The target is the VapC45 PIN like domain-containing protein from Verrucomicrobiota.

Target sequence: MRIYFDENFSHRIVSGMSEFQKAKPSEGISVIWTPDEFGKGAKDEEWSIVLTQDINIHRTRAQWEMCQQNKIGIFFFKPPRAGWSHWVIVREVVNRWEEIKLLAKQKRPFGFVIEQRKKKIVPL

Starting antibody Fv, numbered sequentially along each chain: VH: QVQLVQSGAEVKKPGASVKVSCKASGYTFTRHNMNWVRQAPGQGLEWIGVIVTKYNKSWLDQKFKDRVTITVDKSTSTAYMELSSLRSEDTAVYYCARNDKNYNFFDYWGQGTLVTVSS VL: EIVLTQSPATLSLSPGERATLSCRASESVDYLDEDLLNWFQQKPGQPPKLLIHAADFLESGVPSRFSGSGSGTDFTLTISSLEPEDFAVYFCQQAGSDVFTFGGGTKVEIK

In silico complex, binder last:
Amino acid sequence: MRIYFDENFSHRIVSGMSEFQKAKPSEGISVIWTPDEFGKGAKDEEWSIVLTQDINIHRTRAQWEMCQQNKIGIFFFKPPRAGWSHWVIVREVVNRWEEIKLLAKQKRPFGFVIEQRKKKIVPL
Amino acid sequence: QVQLVQSGAEVKKPGASVKVSCKASGYTFTRHNMNWVRQAPGQGLEWIGVIVTKYNKSWLDQKFKDRVTITVDKSTSTAYMELSSLRSEDTAVYYCARNDKNYNFFDYWGQGTLVTVSS
Amino acid sequence: EIVLTQSPATLSLSPGERATLSCRASESVDYLDEDLLNWFQQKPGQPPKLLIHAADFLESGVPSRFSGSGSGTDFTLTISSLEPEDFAVYFCQQAGSDVFTFGGGTKVEIK
């Protein structure tokens, strides 16, 4: 399973999560930061799970349809009105990681939303 | 500083085509979607469509689906809108407008391109 | 398609007066507990300028005399005390659906 973070996440948080995940190699999870296009080159061979902060992933029809056609699983970290500060987004990713990994096993495509003030990750 | 600079005004005859450009600078072009909006003289605003710049994929209002093509050139950070089979009612100012990354609002607009269709 | 109806079409006021502009949506513009309704100002020969996004979030550099309110289908732009530069056309715009639509506008003109 490949878990991709889009360019809205700092490369440093993604590198940190990658190192934490390497302590559990039997889980078969790779953590990848990519500022470039998801799924185009890997859609036929690998699981495509995408973590994003971009509302347009769901609210722009062209973007949403592309995700569904490429069988992508989406976790949308909904920005608070003031945006994510560094340590707040770090805390959210770490705290939600085990639930994200569990939900990522579902049949793609899927979409979930993560909100700072809500404990549960819920369907889009 | 974000800038969207559009191509100059055009005068066209009915049945012709027009291609308007919008050159973006001051931000990462592929991180923001680009919209096209037009405004006929003395009229309100009309959304034409959006292009997902990262994937070069567009979604158009049904009214324009058969006559409009929206494209991008990532190497020059430029968006294009081509309108074919021009009619006199297509006379308008055509704007490009950038999406915000987090909320679907148009935070920066080009200066506008007047397209005049007359015989 | 979500239709936005603005009223009044024209608002004739003097500097220093309070302006209240209405925008009504044909269906809710709510998305994930945010009202995706924006307000723009347009002066002749200029592109629209964003004033407010998400119903009530004032854009940076926009004077505090501008405020937005409302939820669901009914929204208001308020200018607490009109300045000479505020006489313009105001549009609401929704992003609650994937087909963006604009209201017909309210012209705020000098009395």

All structures and effects described here are computed from predicted interfaces, and none has been measured.

## Variant 1

Once heavy Tyr55Lys is introduced, the predicted interaction with the target strengthens. In CDR-H2, the tyrosine lies against target Met66, whereas the lysine forms a salt bridge with target Glu37. The pose also shifts, letting heavy Asn33 hydrogen-bond to target Asn56 and Arg59, so the gain may reflect both the charge pair and the new seating. This variant becomes the running best.

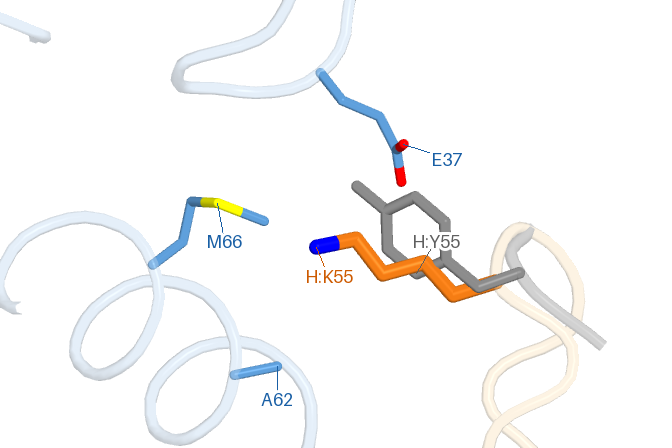
Heavy Tyr55Lys near target Glu37, Ala62 and Met66, with the old binder laid onto the new pose, the old side chain gray, the new one orange and target residues blue. Throughout, dashed lines are the polar contacts of just the one model drawn; the text goes by what most predictions agree on, which may be fewer bonds.

## Variant 2

Heavy Asn102Gln is predicted to bind as effectively as the running best. This CDR-H3 residue keeps its backbone hydrogen bonds with target Ile55 and Asn56, while the longer amide trades contact with target Asp54 for Gln53 and Pro79. The backbone pairing may matter more than the choice of amide. The mutation is not kept.

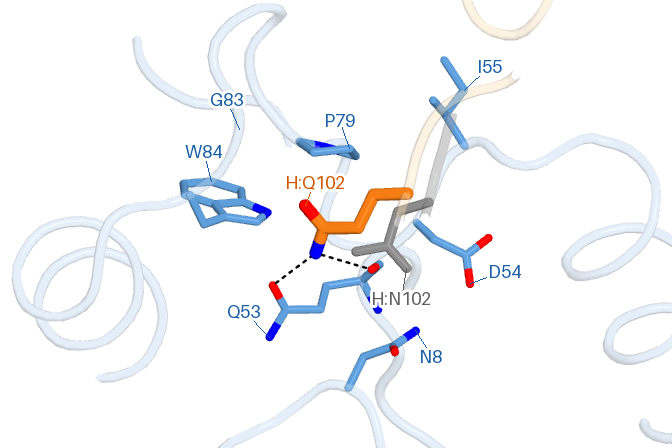
Heavy Asn102Gln among target Gln53, Asp54, Ile55 and Pro79.

## Variant 3

For light Gly96Ala, the predicted binding verdict is steady. Glycine and alanine at this CDR-L3 position both only graze target Ile57, so a methyl group seems to fit without adding much. Gly96 stays.

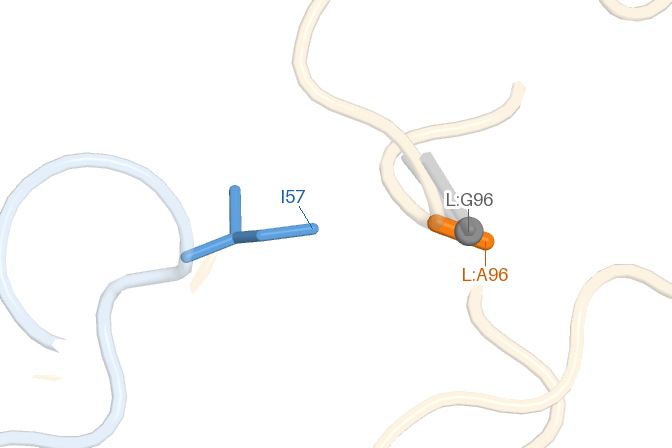
Light Gly96Ala beside target Ile57.

## Variant 4

Once heavy Arg31His/Lys54Tyr and light Tyr31Leu are introduced, the modelled interaction weakens. Both new heavy-chain rings rest against target Glu7, but the salt bridge from Lys54 is gone. Light Leu31 still contacts target Ile57, as the tyrosine does. Removing positive charge near a glutamate is a plausible cost, though the mutations cannot be judged separately. All are discarded.

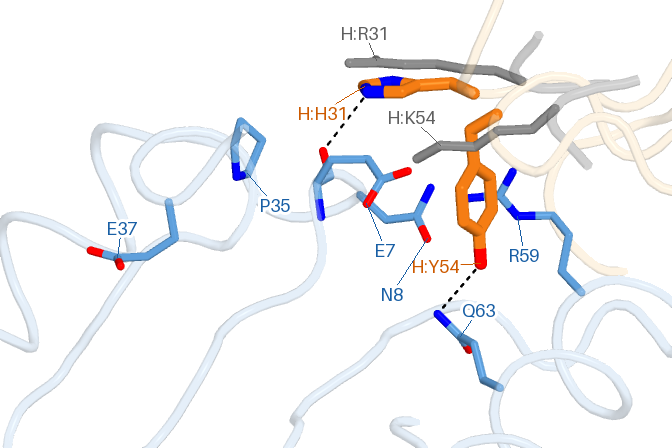
Heavy Lys54Tyr/Arg31His near target Glu7, Glu37 and Arg59.

## Variant 5

As a variant of the running best, heavy Val52Glu/Asn104Leu with light Asp33Gln is predicted to be a much weaker binder. No reliable pose emerges, so only the original contacts offer clues. Val52 sits against target His58 and Arg59, Asn104 hydrogen-bonds along target Ile55 to Ile57, and Asp33 pairs with target Lys118. Leucine has no side-chain hydrogen bonds to offer and glutamine has no charge, but any of the mutations could be responsible. None is kept.

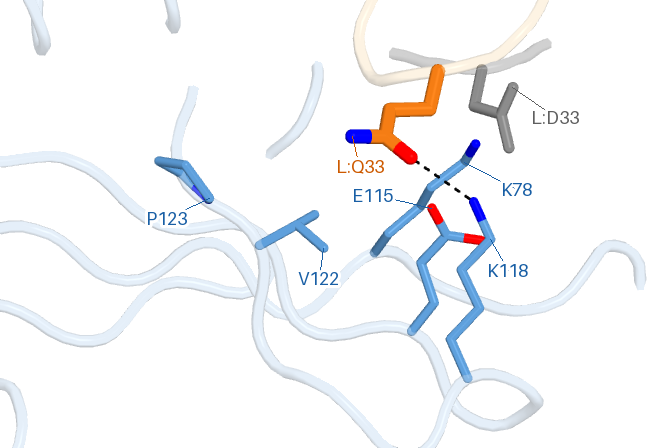
Light Asp33Gln near target Lys78, Glu115 and Lys118.

## Variant 6

The computed verdict on binding for light Gly96Phe is that it worsens. The ring finds no lasting target contact, while light Phe100 leaves target Ile57 and heavy Lys54 loses its salt bridge to target Glu7. Since alanine is tolerated, the larger side chain probably disturbs its neighbours. Gly96 remains.

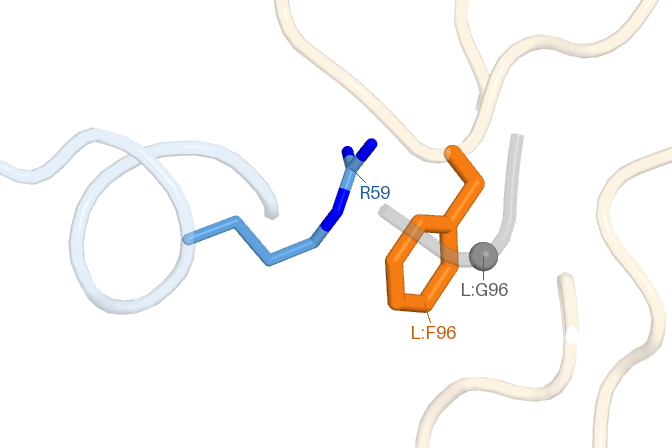
Light Gly96Phe with target Arg59.

## Variant 7

With heavy Asn33Thr and light Asp33Gly/Phe57Val, the predicted interaction persists essentially unaltered. Thr33 touches target Arg59 but gives up the asparagine's hydrogen bonds, Gly33 loses the bridge to target Lys118, and Val57 still meets target Arg81. The aspartate also lies near target Glu115, so its removal may relieve repulsion as well as cost attraction. The running best stands.

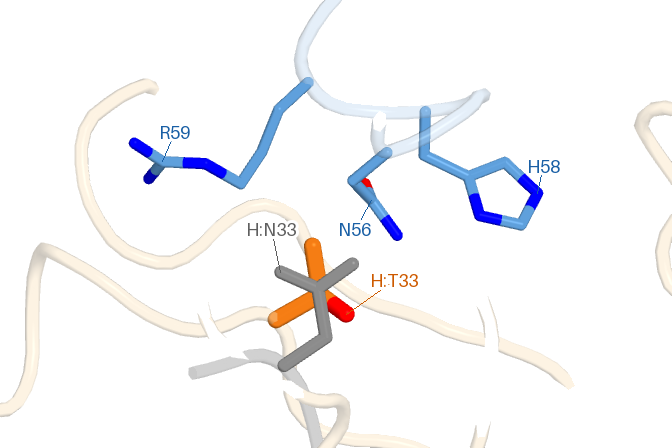
Heavy Asn33Thr near target Asn56, His58 and Arg59.

## Variant 8

Heavy Asp100Ser/Asn102Arg with light Asp98Ser is expected to be about as effective a binder as the running best. Position 100 only brushes target Arg59 in either form. Arg102 keeps the backbone pairing and adds hydrogen bonds to target Asn8 and Gln53, while Ser98 replaces a salt bridge to target Arg61 with a hydrogen bond. Gains and losses may cancel, and nothing is carried forward.

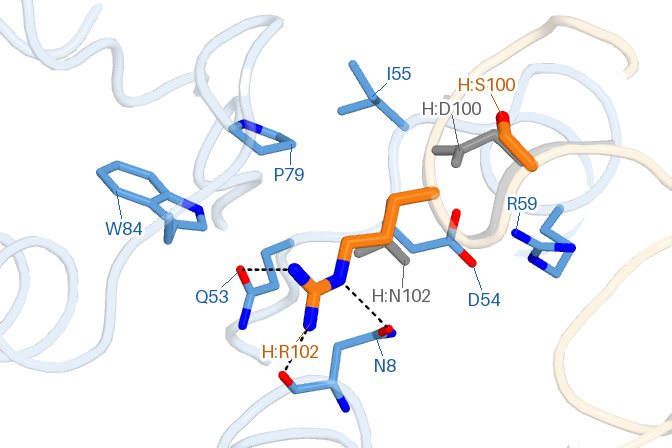
Heavy Asn102Arg/Asp100Ser near target Asn8, Gln53, Ile55 and Arg59.

## Variant 9

For heavy Asn33Asp/Tyr103Arg with light Phe57Met, predicted binding holds steady. Asp33 gains a salt bridge to target Arg59, and Met57 stays against target Arg81. Arg103 exchanges the tyrosine's packing for hydrogen bonds to the backbone of target Pro79 and Pro80. However, heavy Asn102 and Asn104 lose their bonds to target Ile55, perhaps offsetting these additions. The set is not adopted.

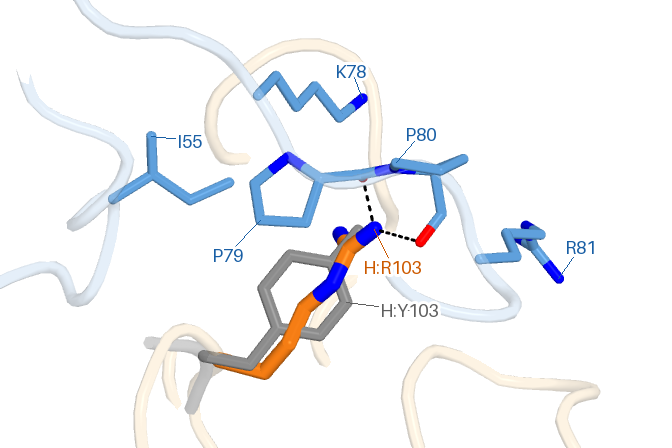
Heavy Tyr103Arg near target Ile55, Pro79, Pro80 and Arg81.

## Variant 10

Once heavy Trp59Asp and light Phe57Arg/Asp98Leu are introduced, the modelled interaction stays about the same. The pose shifts, and position 59 moves from target His58 to Arg61. Leu98 lies against target Arg59 and Arg61 without a salt bridge, and Arg57 brings like charge close to target Arg81. New contacts with target Gln63 and Phe38 may compensate. The running best is unchanged.

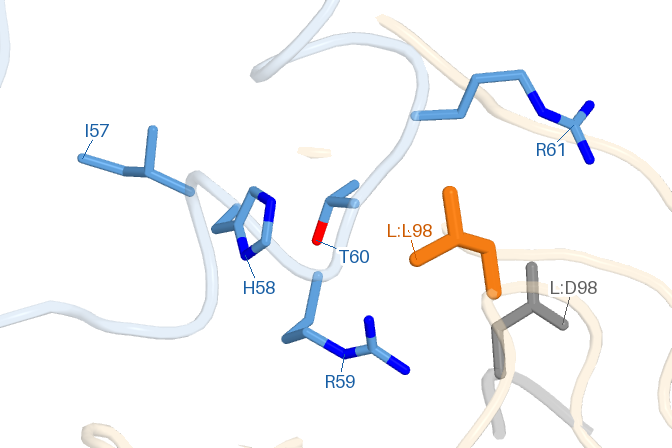
Light Asp98Leu beside target Ile57 to Arg61.

## Variant 11

Heavy Asn104Pro is predicted to bind about as well as the running best. Proline gives up the asparagine's hydrogen bonds but nestles against target Ile55 and Asn56, and heavy Asn99 picks up a bond to that Asn56. The lost bonds therefore seem replaceable, and their loss alone may not explain variant 5. Asn104 stays.

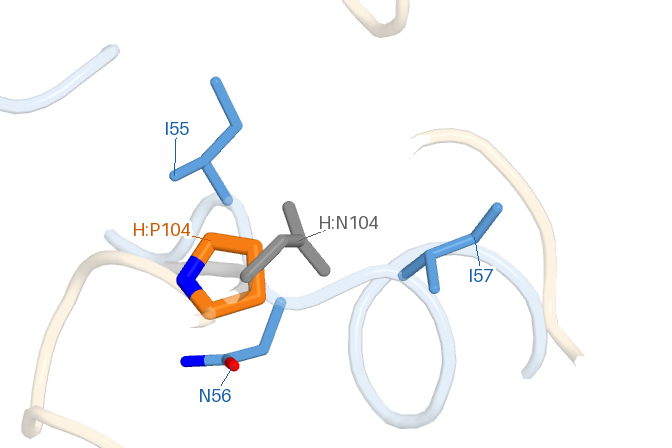
Heavy Asn104Pro against target Ile55, Asn56 and Ile57.

## Variant 12

The predicted verdict for light Phe57Tyr is no real change in binding. Either ring in CDR-L2 covers target Arg81 and Ala82, and the hydroxyl finds no partner. Heavy Asn102 loses its backbone pairing at no apparent cost, suggesting that this too is dispensable. The mutation is set aside.

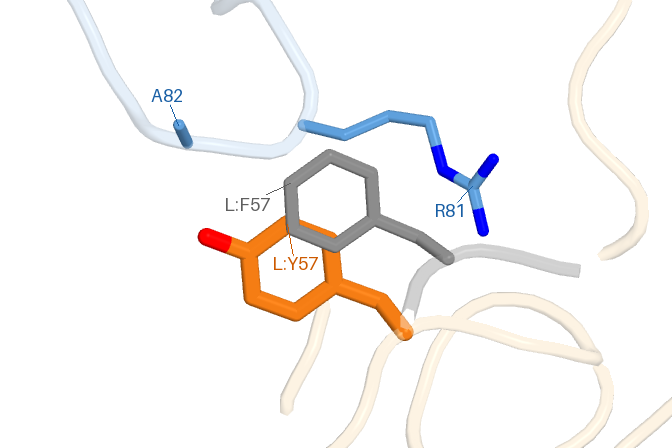
Light Phe57Tyr against target Arg81 and Ala82.

## Variant 13

With heavy Asn99Gly and light Tyr31Trp/Phe57Tyr, the predicted interaction strengthens. In CDR-L1, Trp31 keeps the contact with target Ile57, reaches Thr60 and hydrogen-bonds to the backbone of Ile55, as suits a broad ring with an NH donor. Gly99 drops a marginal contact with target Asn56, Tyr57 stays on target Arg81, and heavy Lys55 now bridges to target Glu7.

Since Tyr57 alone is neutral, the tryptophan or glycine is the likelier source of the gain, though neither is isolated. All three mutations enter the running best.

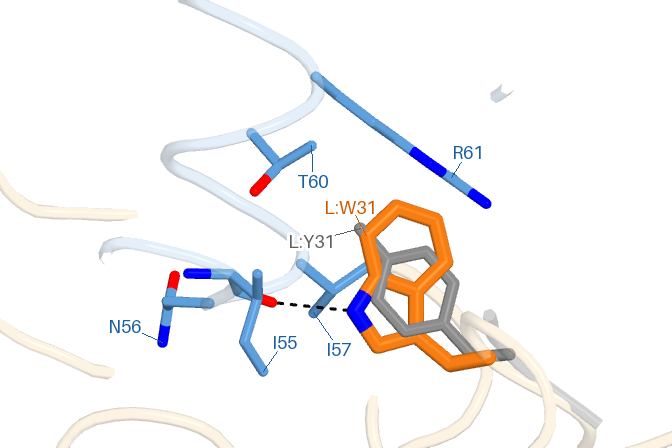
Light Tyr31Trp near target Ile55, Ile57 and Thr60.

## Variant 14

As a variant of the running best, heavy Asn102Thr with light Trp31Tyr/Asp33Gly is predicted to bind far more weakly. Thr102 preserves the contact with target Ile55. Tyr31 still bonds to that residue's backbone but no longer reaches target Thr60, and Gly33 forfeits the bridge to target Lys118. Gly33 is tolerated in variant 7, which casts some suspicion on the smaller ring, but these contacts do not fully explain so large a drop. The set is discarded.

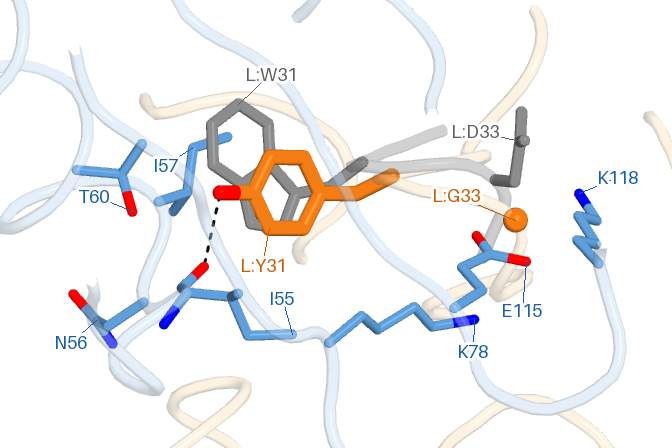
Light Trp31Tyr/Asp33Gly near target Ile55, Ile57, Thr60, Lys78 and Lys118.

## Variant 15

For heavy Asn33Ser/Lys101Leu/Asn102Tyr, the computed binding verdict is worse. Ser33 remains marginal, while Tyr102 spreads across target Ile55, Pro79, Gly83 and Trp84. Leu101, however, loses the lysine's backbone bond to target Asn56, and heavy Lys55 parts from target Glu7. These polar losses may outweigh the added packing. None of the mutations is kept.

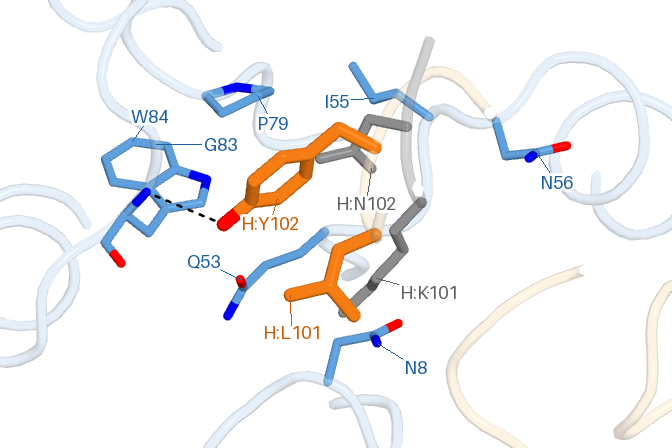
Heavy Asn102Tyr/Lys101Leu near target Ile55, Asn56, Pro79 and Trp84.

## Variant 16

Once heavy Tyr103Arg is introduced alone, the modelled interaction strengthens. The tyrosine rests on target Ile55, whereas the arginine hydrogen-bonds to the backbone of target Pro79 and lies along Arg81. Heavy Asn102 also gains a bond to the backbone of target Ile55. A long donor side chain appears to suit this loop's carbonyl, and different companion mutations or a different background may mask that benefit in variant 9. Arg103 joins the running best.

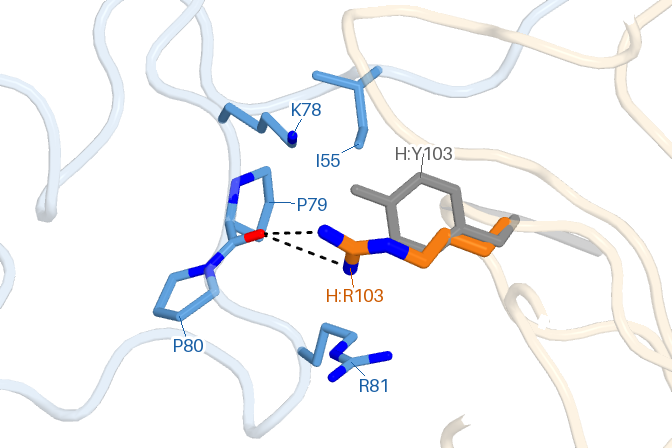
Heavy Tyr103Arg beside target Ile55 and Lys78 to Arg81.

## Variant 17

Heavy Val50Thr/Lys55Tyr with light Gly96Leu is predicted to be a far weaker binder than the running best. Thr50 makes fuller contact with target His58, but Tyr55 exchanges the salt bridge to target Glu7 for packing on Glu37. Leu96 only grazes target Ile57. Lost charge and added bulk echo variants 1 and 6, so both may contribute. The set is discarded.

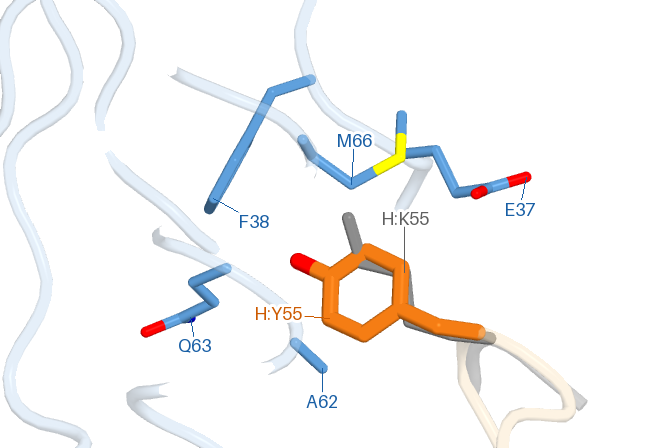
Heavy Lys55Tyr near target Glu37, Phe38 and Met66, with the old binder laid onto the new pose.

## The final design

The best design overall is variant 16, carrying heavy Tyr55Lys/Asn99Gly/Tyr103Arg and light Tyr31Trp/Phe57Tyr. It is predicted to bind far better than the starting antibody, with a confidently modelled interface.

Final sequence: VH: QVQLVQSGAEVKKPGASVKVSCKASGYTFTRHNMNWVRQAPGQGLEWIGVIVTKKNKSWLDQKFKDRVTITVDKSTSTAYMELSSLRSEDTAVYYCARGDKNRNFFDYWGQGTLVTVSS VL: EIVLTQSPATLSLSPGERATLSCRASESVDWLDEDLLNWFQQKPGQPPKLLIHAADYLESGVPSRFSGSGSGTDFTLTISSLEPEDFAVYFCQQAGSDVFTFGGGTKVEIK

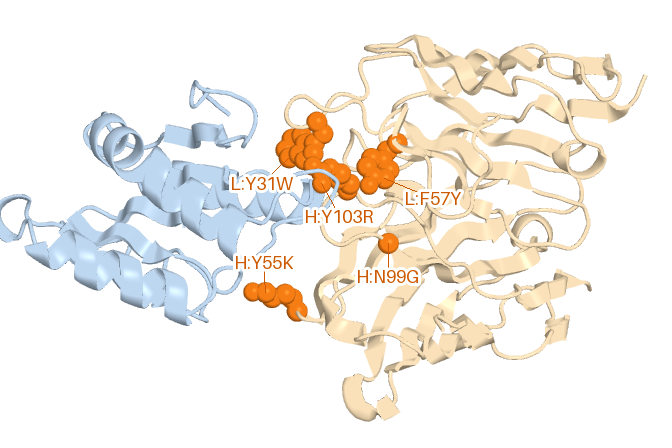
The whole final complex, with the target pale blue, the binder pale orange and side chains that differ from the start as orange spheres.

## What the target wants

The predictions favor a binder that covers target Ile55 to Arg61 with both rings and hydrogen bonds. Heavy Lys101, Asn102 and Asn104 supply polar contacts, while heavy Trp47 and Trp59 and light Phe100 gather around target His58. Tryptophan appears preferable at light 31, although it is never tested alone.

The clearest individual preferences are lysine at heavy 55, within reach of a target glutamate, and arginine at heavy 103, bonding to the backbone of target Pro79. Acidic light residues 33, 34, 56 and 98 meet target Lys118, Lys78, Arg81 and Arg61 respectively, though the bridges from 33 and 98 can be lost in some combinations. Light 57 accepts varied side chains against target Arg81.

The predictions argue against bulk at light 96, where glycine or alanine fits. More tentatively, they disfavor removing the lysines at heavy 54 and 101. Extra contacts alone do not ensure better predicted binding, particularly when existing polar contacts are lost.